# Fitting a minibinder to a Moorena chaperone

A phenylalanine near the end of a helix stands out at this site on a molecular chaperone from Moorena, where helix, loop and strand residues meet an 87-residue helical minibinder. All structures and outcomes here are computed, so even a believable change in binding remains a prediction.

Target: MAITRSEHLPDLESVHRELNRRLTHFMNSDEGGFPGMTFMPYAEIEETPKAVYLRLEIPGMEAKDLDVELTEDSVCISGDRKSAARTKGRGMVRSELRYGKFKRVIPISAKINRNQVEAEYHNGMLKLTLPKG

Starting binder: NNEDKIEKLKKKLNGLKKEIEVDLSNKEDTPELRRFLEKLFDVAFDLMVELIEKYKDDEGLSEEEKQEIIMYPMEQFQITVKKLMKN

Computed backbone of the complex, before any changes:
């Protein structure tokens, strides 16, 4: 017999949302950078009764270079933002832009209908729609 | 009393924290990674402490249901760490 999480415990969904709020705040902070990765995209999570909506701010990439993996209990978003700067001894590059590999893991408590997942990448914003099902 | 319950739970969670750190020691174990994981752990732990206080005198839930709620942040921490460390 498999152990299953109580689905009649509304307080648990409230705790899940609060945990995700705190995780997102931490990951978006200066202290949230995963070692070995040079930046961490800001993320926004909205959970409704019908779907989970994710929005990640990842400017300067192409959709083909973004990886999105949905598992039973999480969404993993990863990629490698490449610098466009090319210098070969002519001029200097001064940059506050962050480049490199990143990986975000966002816990998901709801069962997702994998056949209806939608992803859009437009104007530097990755939007995921994860219908519950 | 509730302060004693919280302190005993903290000891159990500190033991779990050490167990997770040992499991990860065979990978890219650096001081920076340990600090990141400790802060990530603290996010989940702080919420658990708040949940213990919130549900200490709750009469609408069974003790098993309270335990499920209280332990949820640590369960999610473990999942998150496992996924972050996956190659």
């Amino acid at each position: 017999m498999a152990i299953t999480r109580s689905e009649h415990l509304p307080d648990l969904e409230s705790v899940h949302r609060e945990l995700n709020r705190r995780l997102t705040h931490f990951m978006n902070s200066d202290e949230g950078g995963f070692p070995g990765m040079t930046f961490m995209p800001y993320a926004e999570i909205e959970e409704t009764p019908k779907a989970v909506y994710l929005r990640l701010e990842i400017p300067g990439m192409e959709a083909k270079d973004l990886d999105v993996e949905l598992t039973e209990d999480s969404v993993c978003i990863s990629g490698d933002r490449k610098s466009a700067a090319r210098t070969k001894g002519r001029g200097m590059v001064r940059s506050e832009l962050r480049y490199g590999k990143f990986k975000r893991v966002i816990p998901i408590s709801a069962k997702i209908n994998r056949n209806q997942v939608e992803a859009e990448y437009h104007n530097g914003m990755l939007k995921l729609t994860l219908p519950k099902g | 009393n509730n302060e004693d319950k919280i302190e005993k739970l903290k000891k159990k969670l500190n033991g779990l924290k050490k167990e997770i750190e040992v499991d990860l020691s065979n990978k890219e174990d650096t001081p920076e990674l340990r600090r990141f994981l400790e802060k990530l752990f603290d996010v989940a732990f702080d919420l658990m402490v708040e949940l213990i206080e919130k549900y200490k005198d709750d009469e609408g839930l069974s003790e098993e249901e309270k335990q499920e709620i209280i332990m949820y942040p640590m369960e999610q921490f473990q999942i998150t760490v496992k996924k972050l460390m996956k190659n």

Each candidate mutates the best binder so far, called the template, and is compared with it.

## 1. K39R, L47Y and K83N

Q: What do K39R and L47Y in helix 2 do alongside K83N in helix 3?

A: The candidate is expected to be a stronger binder and becomes the template. Binder Y47 keeps leucine's contacts with target E18, L19 and R22 and also reaches V15, hydrogen-bonding to its backbone. Binder R39 stays against target F26 without the salt bridge to E31. Binder N83 trades a salt bridge with target D73 for a hydrogen bond and gains C76. The credit cannot be divided.

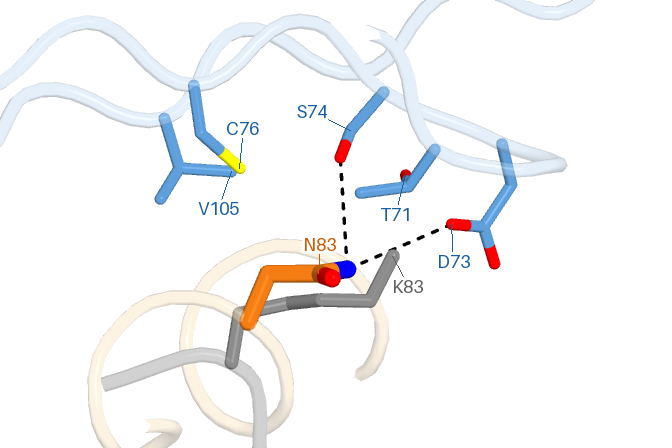
K83N near target D73, S74, C76 and V105, with the old side chain gray, the new one orange and target residues blue. Only one of the repeated predictions is pictured each time, with dashes for its possible hydrogen bonds; some don't hold up in repeat predictions, and the text doesn't count them.

## 2. L84K

Q: How does L84K, late in helix 3, fare?

A: A far weaker binder is expected, with no reliable placement on the target. The leucine lies against target M37, K103 and V105, so lysine probably brings an unwelcome charge to a largely nonpolar, already positive spot.

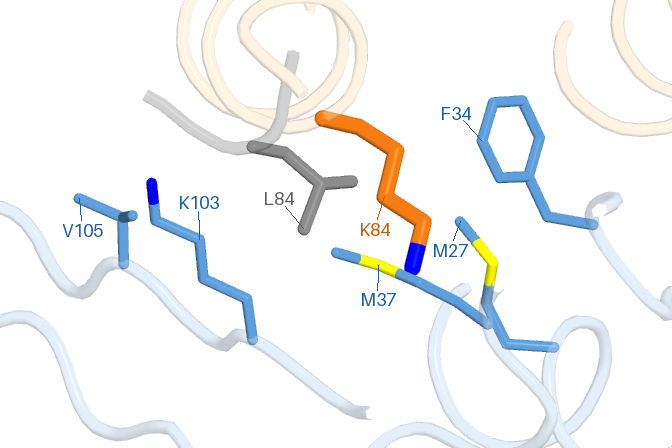
L84K near target M37, K103 and V105.

## 3. Q76L

Q: What follows from Q76L, midway along helix 3?

A: This one is expected to be a stronger binder and is carried forward. Leucine keeps glutamine's contacts with target H16 and P107 and adds L19. A nonpolar side chain plausibly suits these neighbours better than an amide.

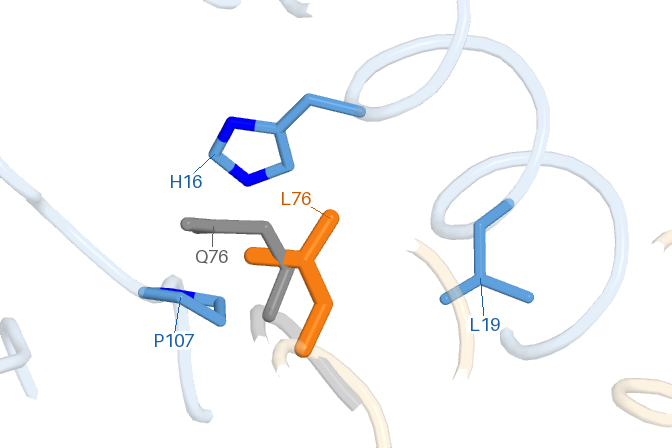
Q76L near target H16, L19 and P107.

## 4. Y47N and Y72E

Q: What happens when two tyrosines change, through Y47N and Y72E?

A: The pair is expected to make a far weaker binder. Binder N47 hydrogen-bonds to target R22 but loses V15 and E18. Binder E72 gives up target R5, L12 and V15, only grazing H16 and L19. The binder shifts, perhaps for want of the rings' broad surfaces.

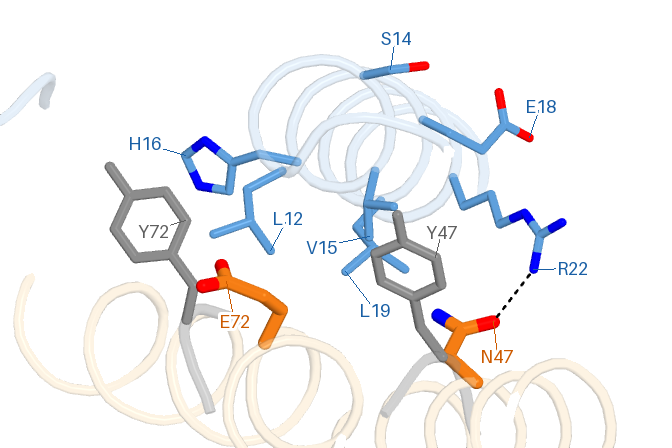
Y47N and Y72E near target L12, V15, L19 and R22.

## 5. I79V, T80V and K82N

Q: How does helix 3 respond to I79V, T80V and K82N?

A: The result is expected to be a weaker binder. Binder V79 retains target D73 and P107, and V80 settles against P107, which threonine only brushed. Binder N82 loses lysine's salt bridges to target E72 and D73, a possible cause that is not tested alone.

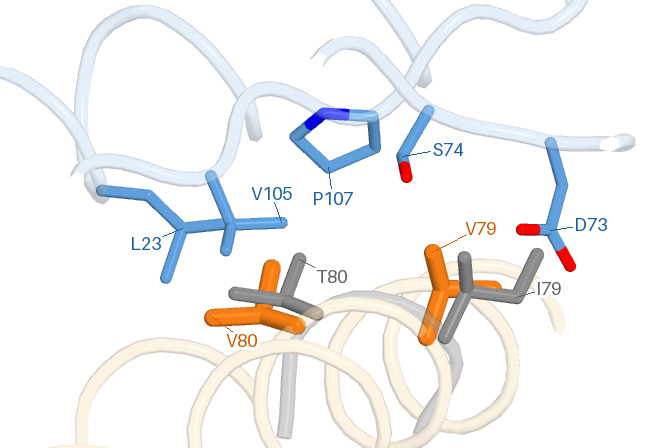
I79V and T80V near target D73, V105 and P107.

## 6. L61F

Q: What does L61F do in the loop before helix 3?

A: The binder is expected to be about equally strong, so the template stays. Leucine hardly reaches target L9, whereas phenylalanine rests on L9 and D11. Extra contact at this edge apparently adds little.

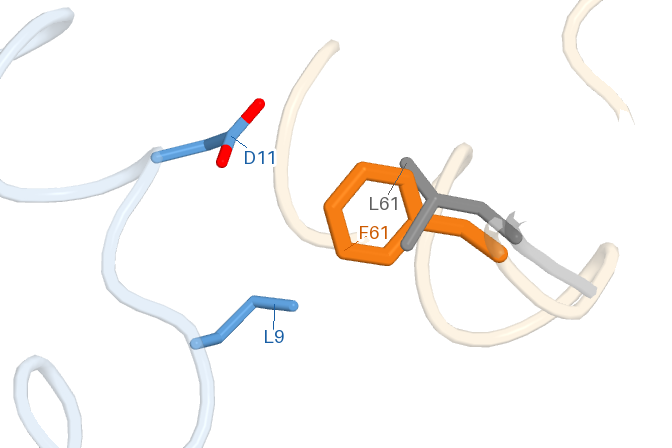
L61F near target L9 and D11.

## 7. L84Y

Q: What is the effect of L84Y in helix 3?

A: Expect a weaker binder. Tyrosine keeps target V105 and hydrogen-bonds to the backbone of K103, while binder K86 loses its own bond there. The ring may fit less comfortably than leucine.

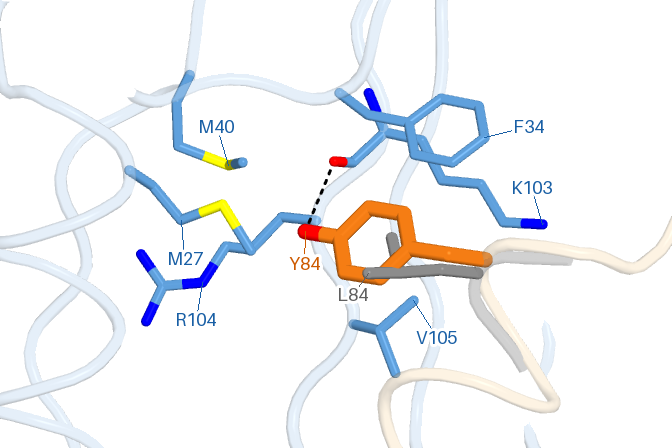
L84Y near target F34, K103 and V105.

## 8. Y47K and E75D

Q: Where do Y47K in helix 2 and E75D in helix 3 lead?

A: They are expected to give a far weaker binder. Binder D75 preserves the salt bridge to target R5. Binder K47 forms one with target E18 but abandons L19 and R22, suggesting that a charge pair poorly replaces the ring's coverage, though neither mutation is isolated.

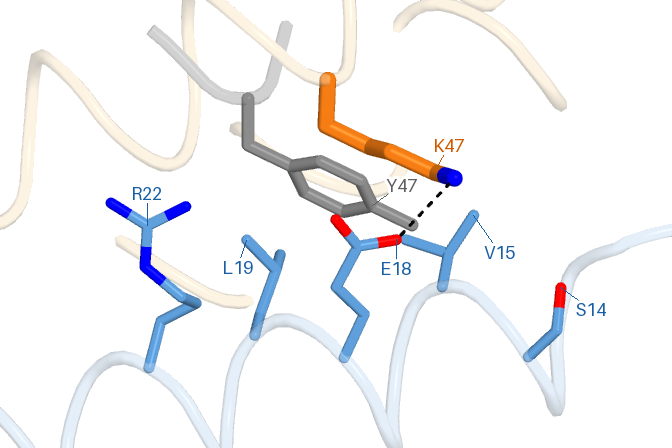
Y47K near target V15, E18, L19 and R22.

## 9. M71E and T80I

Q: What comes of M71E and T80I, both in helix 3?

A: Together they are expected to make a stronger binder, the new template. Binder I80 nestles against target L23, V105 and P107, where threonine merely skimmed the last two. Binder position 71 makes no lasting contact either way. Filling this nonpolar patch is the likelier explanation, but M71E may contribute.

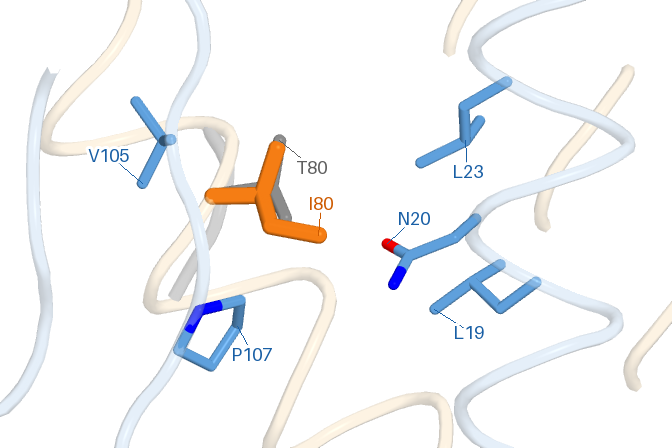
T80I near target L23, V105 and P107.

## 10. L76W

Q: How does L76W in helix 3 compare?

A: It is expected to be a far weaker binder. Leucine's contacts with target H16, L19 and P107 vanish, and the binder sits differently, with tryptophan finding no stable partner. The space probably cannot hold so large a ring.

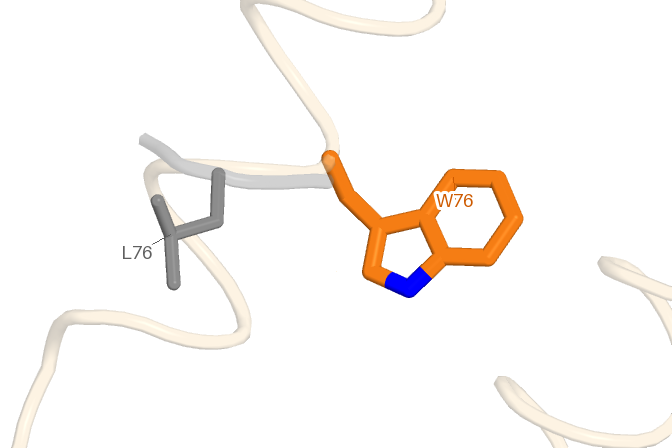
L76W, with the template laid onto the candidate's pose.

## 11. F36Y and L51Q

Q: What do F36Y and L51Q do to helix 2?

A: A far weaker binder is the expected result. Binder Y36 still touches target F26, M27 and F34, exchanging G33 for G32. Binder Q51 loses leucine's hold on target V15, and Y55 loses its hydrogen bond to target D11. Added polarity at either mutated position could be responsible.

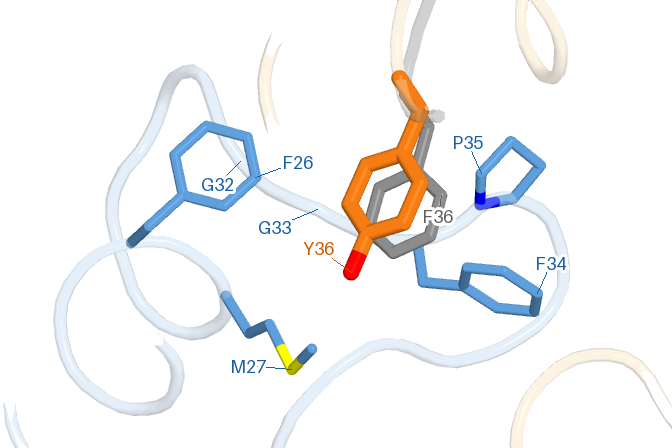
F36Y near target F26, M27 and F34.

## 12. L37I and L84F

Q: What about L37I in helix 2 with L84F in helix 3?

A: This candidate is expected to be a weaker binder. Binder position 37 has no persistent target contact before or after. Binder F84 adds target M27 and F34 to leucine's partners, but binder I80 loses target L23 and binder N83 loses target C76. The ring may crowd its neighbours, though L37I could also matter.

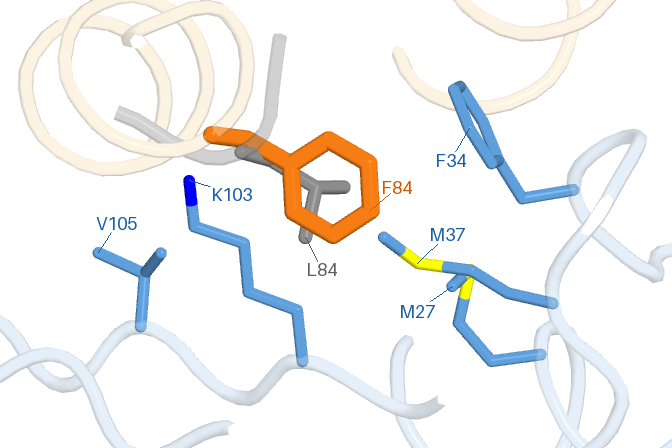
L84F near target M27, F34, M37 and V105.

## 13. Y47F

Q: What changes when Y47F removes a hydroxyl from helix 2?

A: Expected binding strength is essentially unchanged, and tyrosine is kept. Both rings cover target V15, E18, L19 and R22, which suggests that the ring does the work.

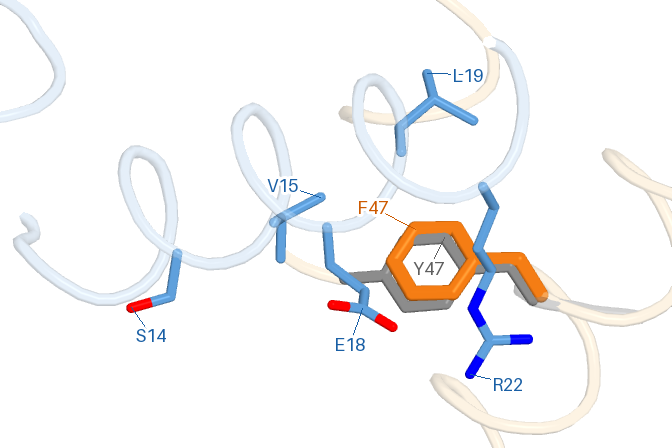
Y47F near target V15, E18, L19 and R22.

## 14. Y72L, F77L and K86P

Q: How do Y72L and F77L in helix 3 fare with K86P in the tail?

A: The candidate is expected to be a far weaker binder, and no dependable pose emerges. In the template, binder Y72 covers target R5, L12 and V15, binder F77 meets target L23, and binder K86 bonds to target E69 and K103. Smaller side chains may leave gaps, and proline restricts the backbone, but the causes cannot be separated.

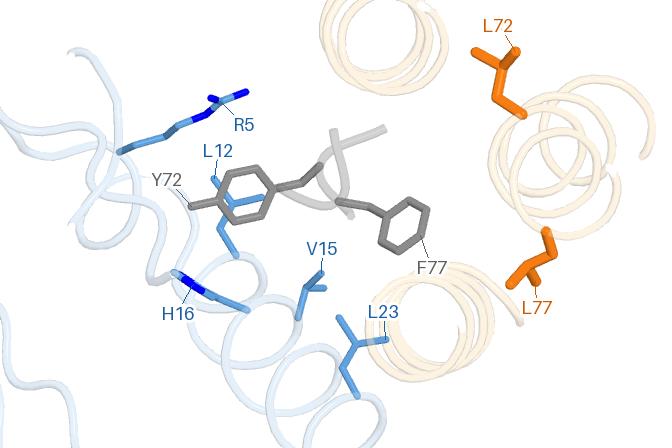
Y72L and F77L laid onto the template's pose, near target R5, L12, V15 and L23.

## 15. I80Y

Q: What does I80Y bring to helix 3?

A: It is expected to yield a weaker binder. Tyrosine keeps target L23 and V105 but loses P107, and distant contacts with target D11 and V15 slip. Its bulk may nudge the binder out of position.

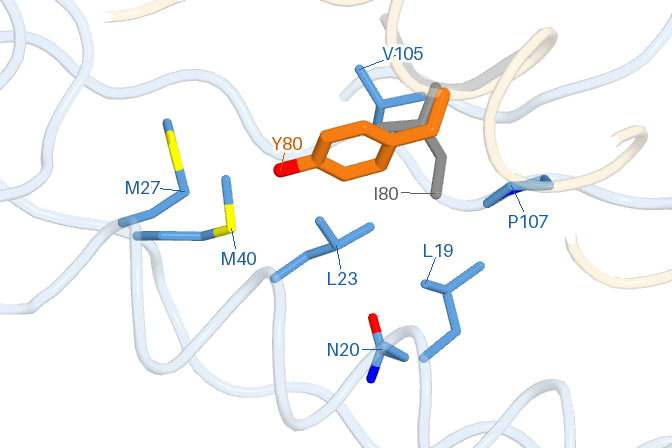
I80Y near target L23, V105 and P107.

## 16. P73K

Q: What happens when P73K replaces the proline within helix 3?

A: The binder is expected to be far weaker. Lysine still touches target V15 and even hydrogen-bonds to its backbone, yet binder Y47 and L51 both lose that valine. The compact proline may leave them room, or shape the helix to fit.

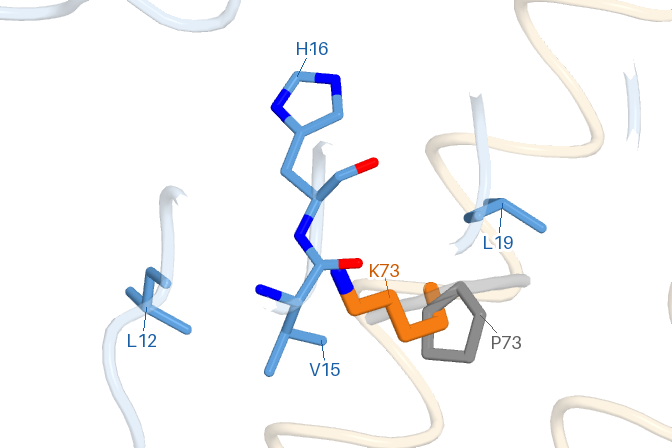
P73K near target L12, V15 and L19.

## 17. K86I

Q: How does K86I affect the binder's tail?

A: Neither a stronger nor a weaker binder is expected, and lysine stays. The salt bridge to target E69 and the backbone hydrogen bond to K103 both disappear. Such bonds at a chain end may be too exposed to count for much.

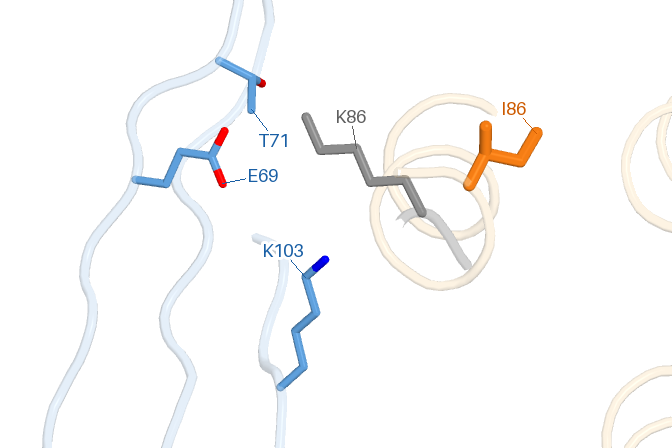
K86I near target E69, T71 and K103.

## 18. L33V and I79V

Q: What results from L33V in helix 2 and I79V in helix 3?

A: A binder of similar strength is expected, leaving the template unchanged. Binder V33 keeps target F34, and binder V79 keeps target D73 and P107, so the shorter side chains seem sufficient.

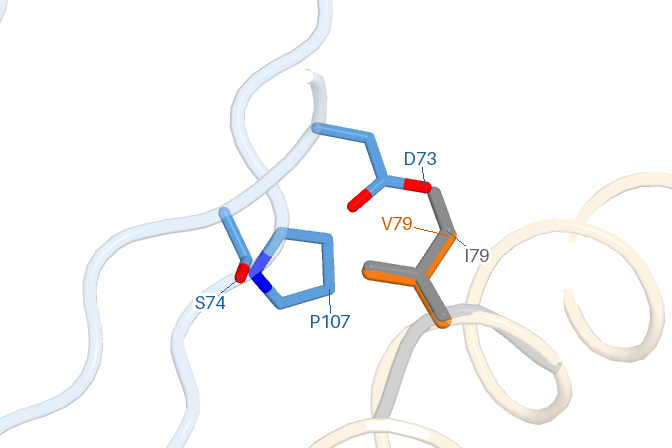
I79V near target D73, S74 and P107.

## What this target wants

The best design is candidate 9, carrying K39R, L47Y, M71E, Q76L, T80I and K83N. Its interface is confidently modelled, and it is expected to be a far stronger binder than the start.

Final binder: NNEDKIEKLKKKLNGLKKEIEVDLSNKEDTPELRRFLERLFDVAFDYMVELIEKYKDDEGLSEEEKQEIIEYPMELFQIIVKNLMKN

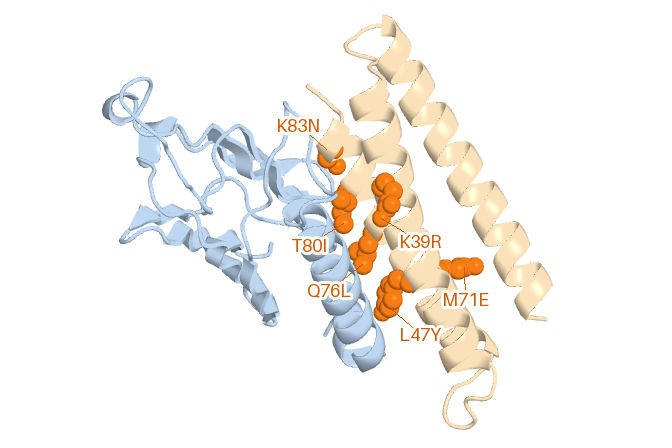
The final complex, with the target pale blue, the binder pale orange and side chains that differ from the start as orange spheres.

The predictions favor nonpolar coverage of the target helix from L12 to F26. Binder position 47 suits an aromatic ring, with or without a hydroxyl, and position 73 prefers proline to lysine. Binder F36, L51, Y72 and F77 seem worth keeping, although each is changed only alongside other mutations.

Where that helix meets target V105 and P107, the predictions favor medium-sized aliphatic side chains on the binder: leucine at 76 and 84 and isoleucine at 80. Binder positions 33, 61, 79 and 86 look more forgiving. Avoid large rings at 76, 80 and 84, lysine at 84, and trading nonpolar coverage for an extra hydrogen bond or salt bridge.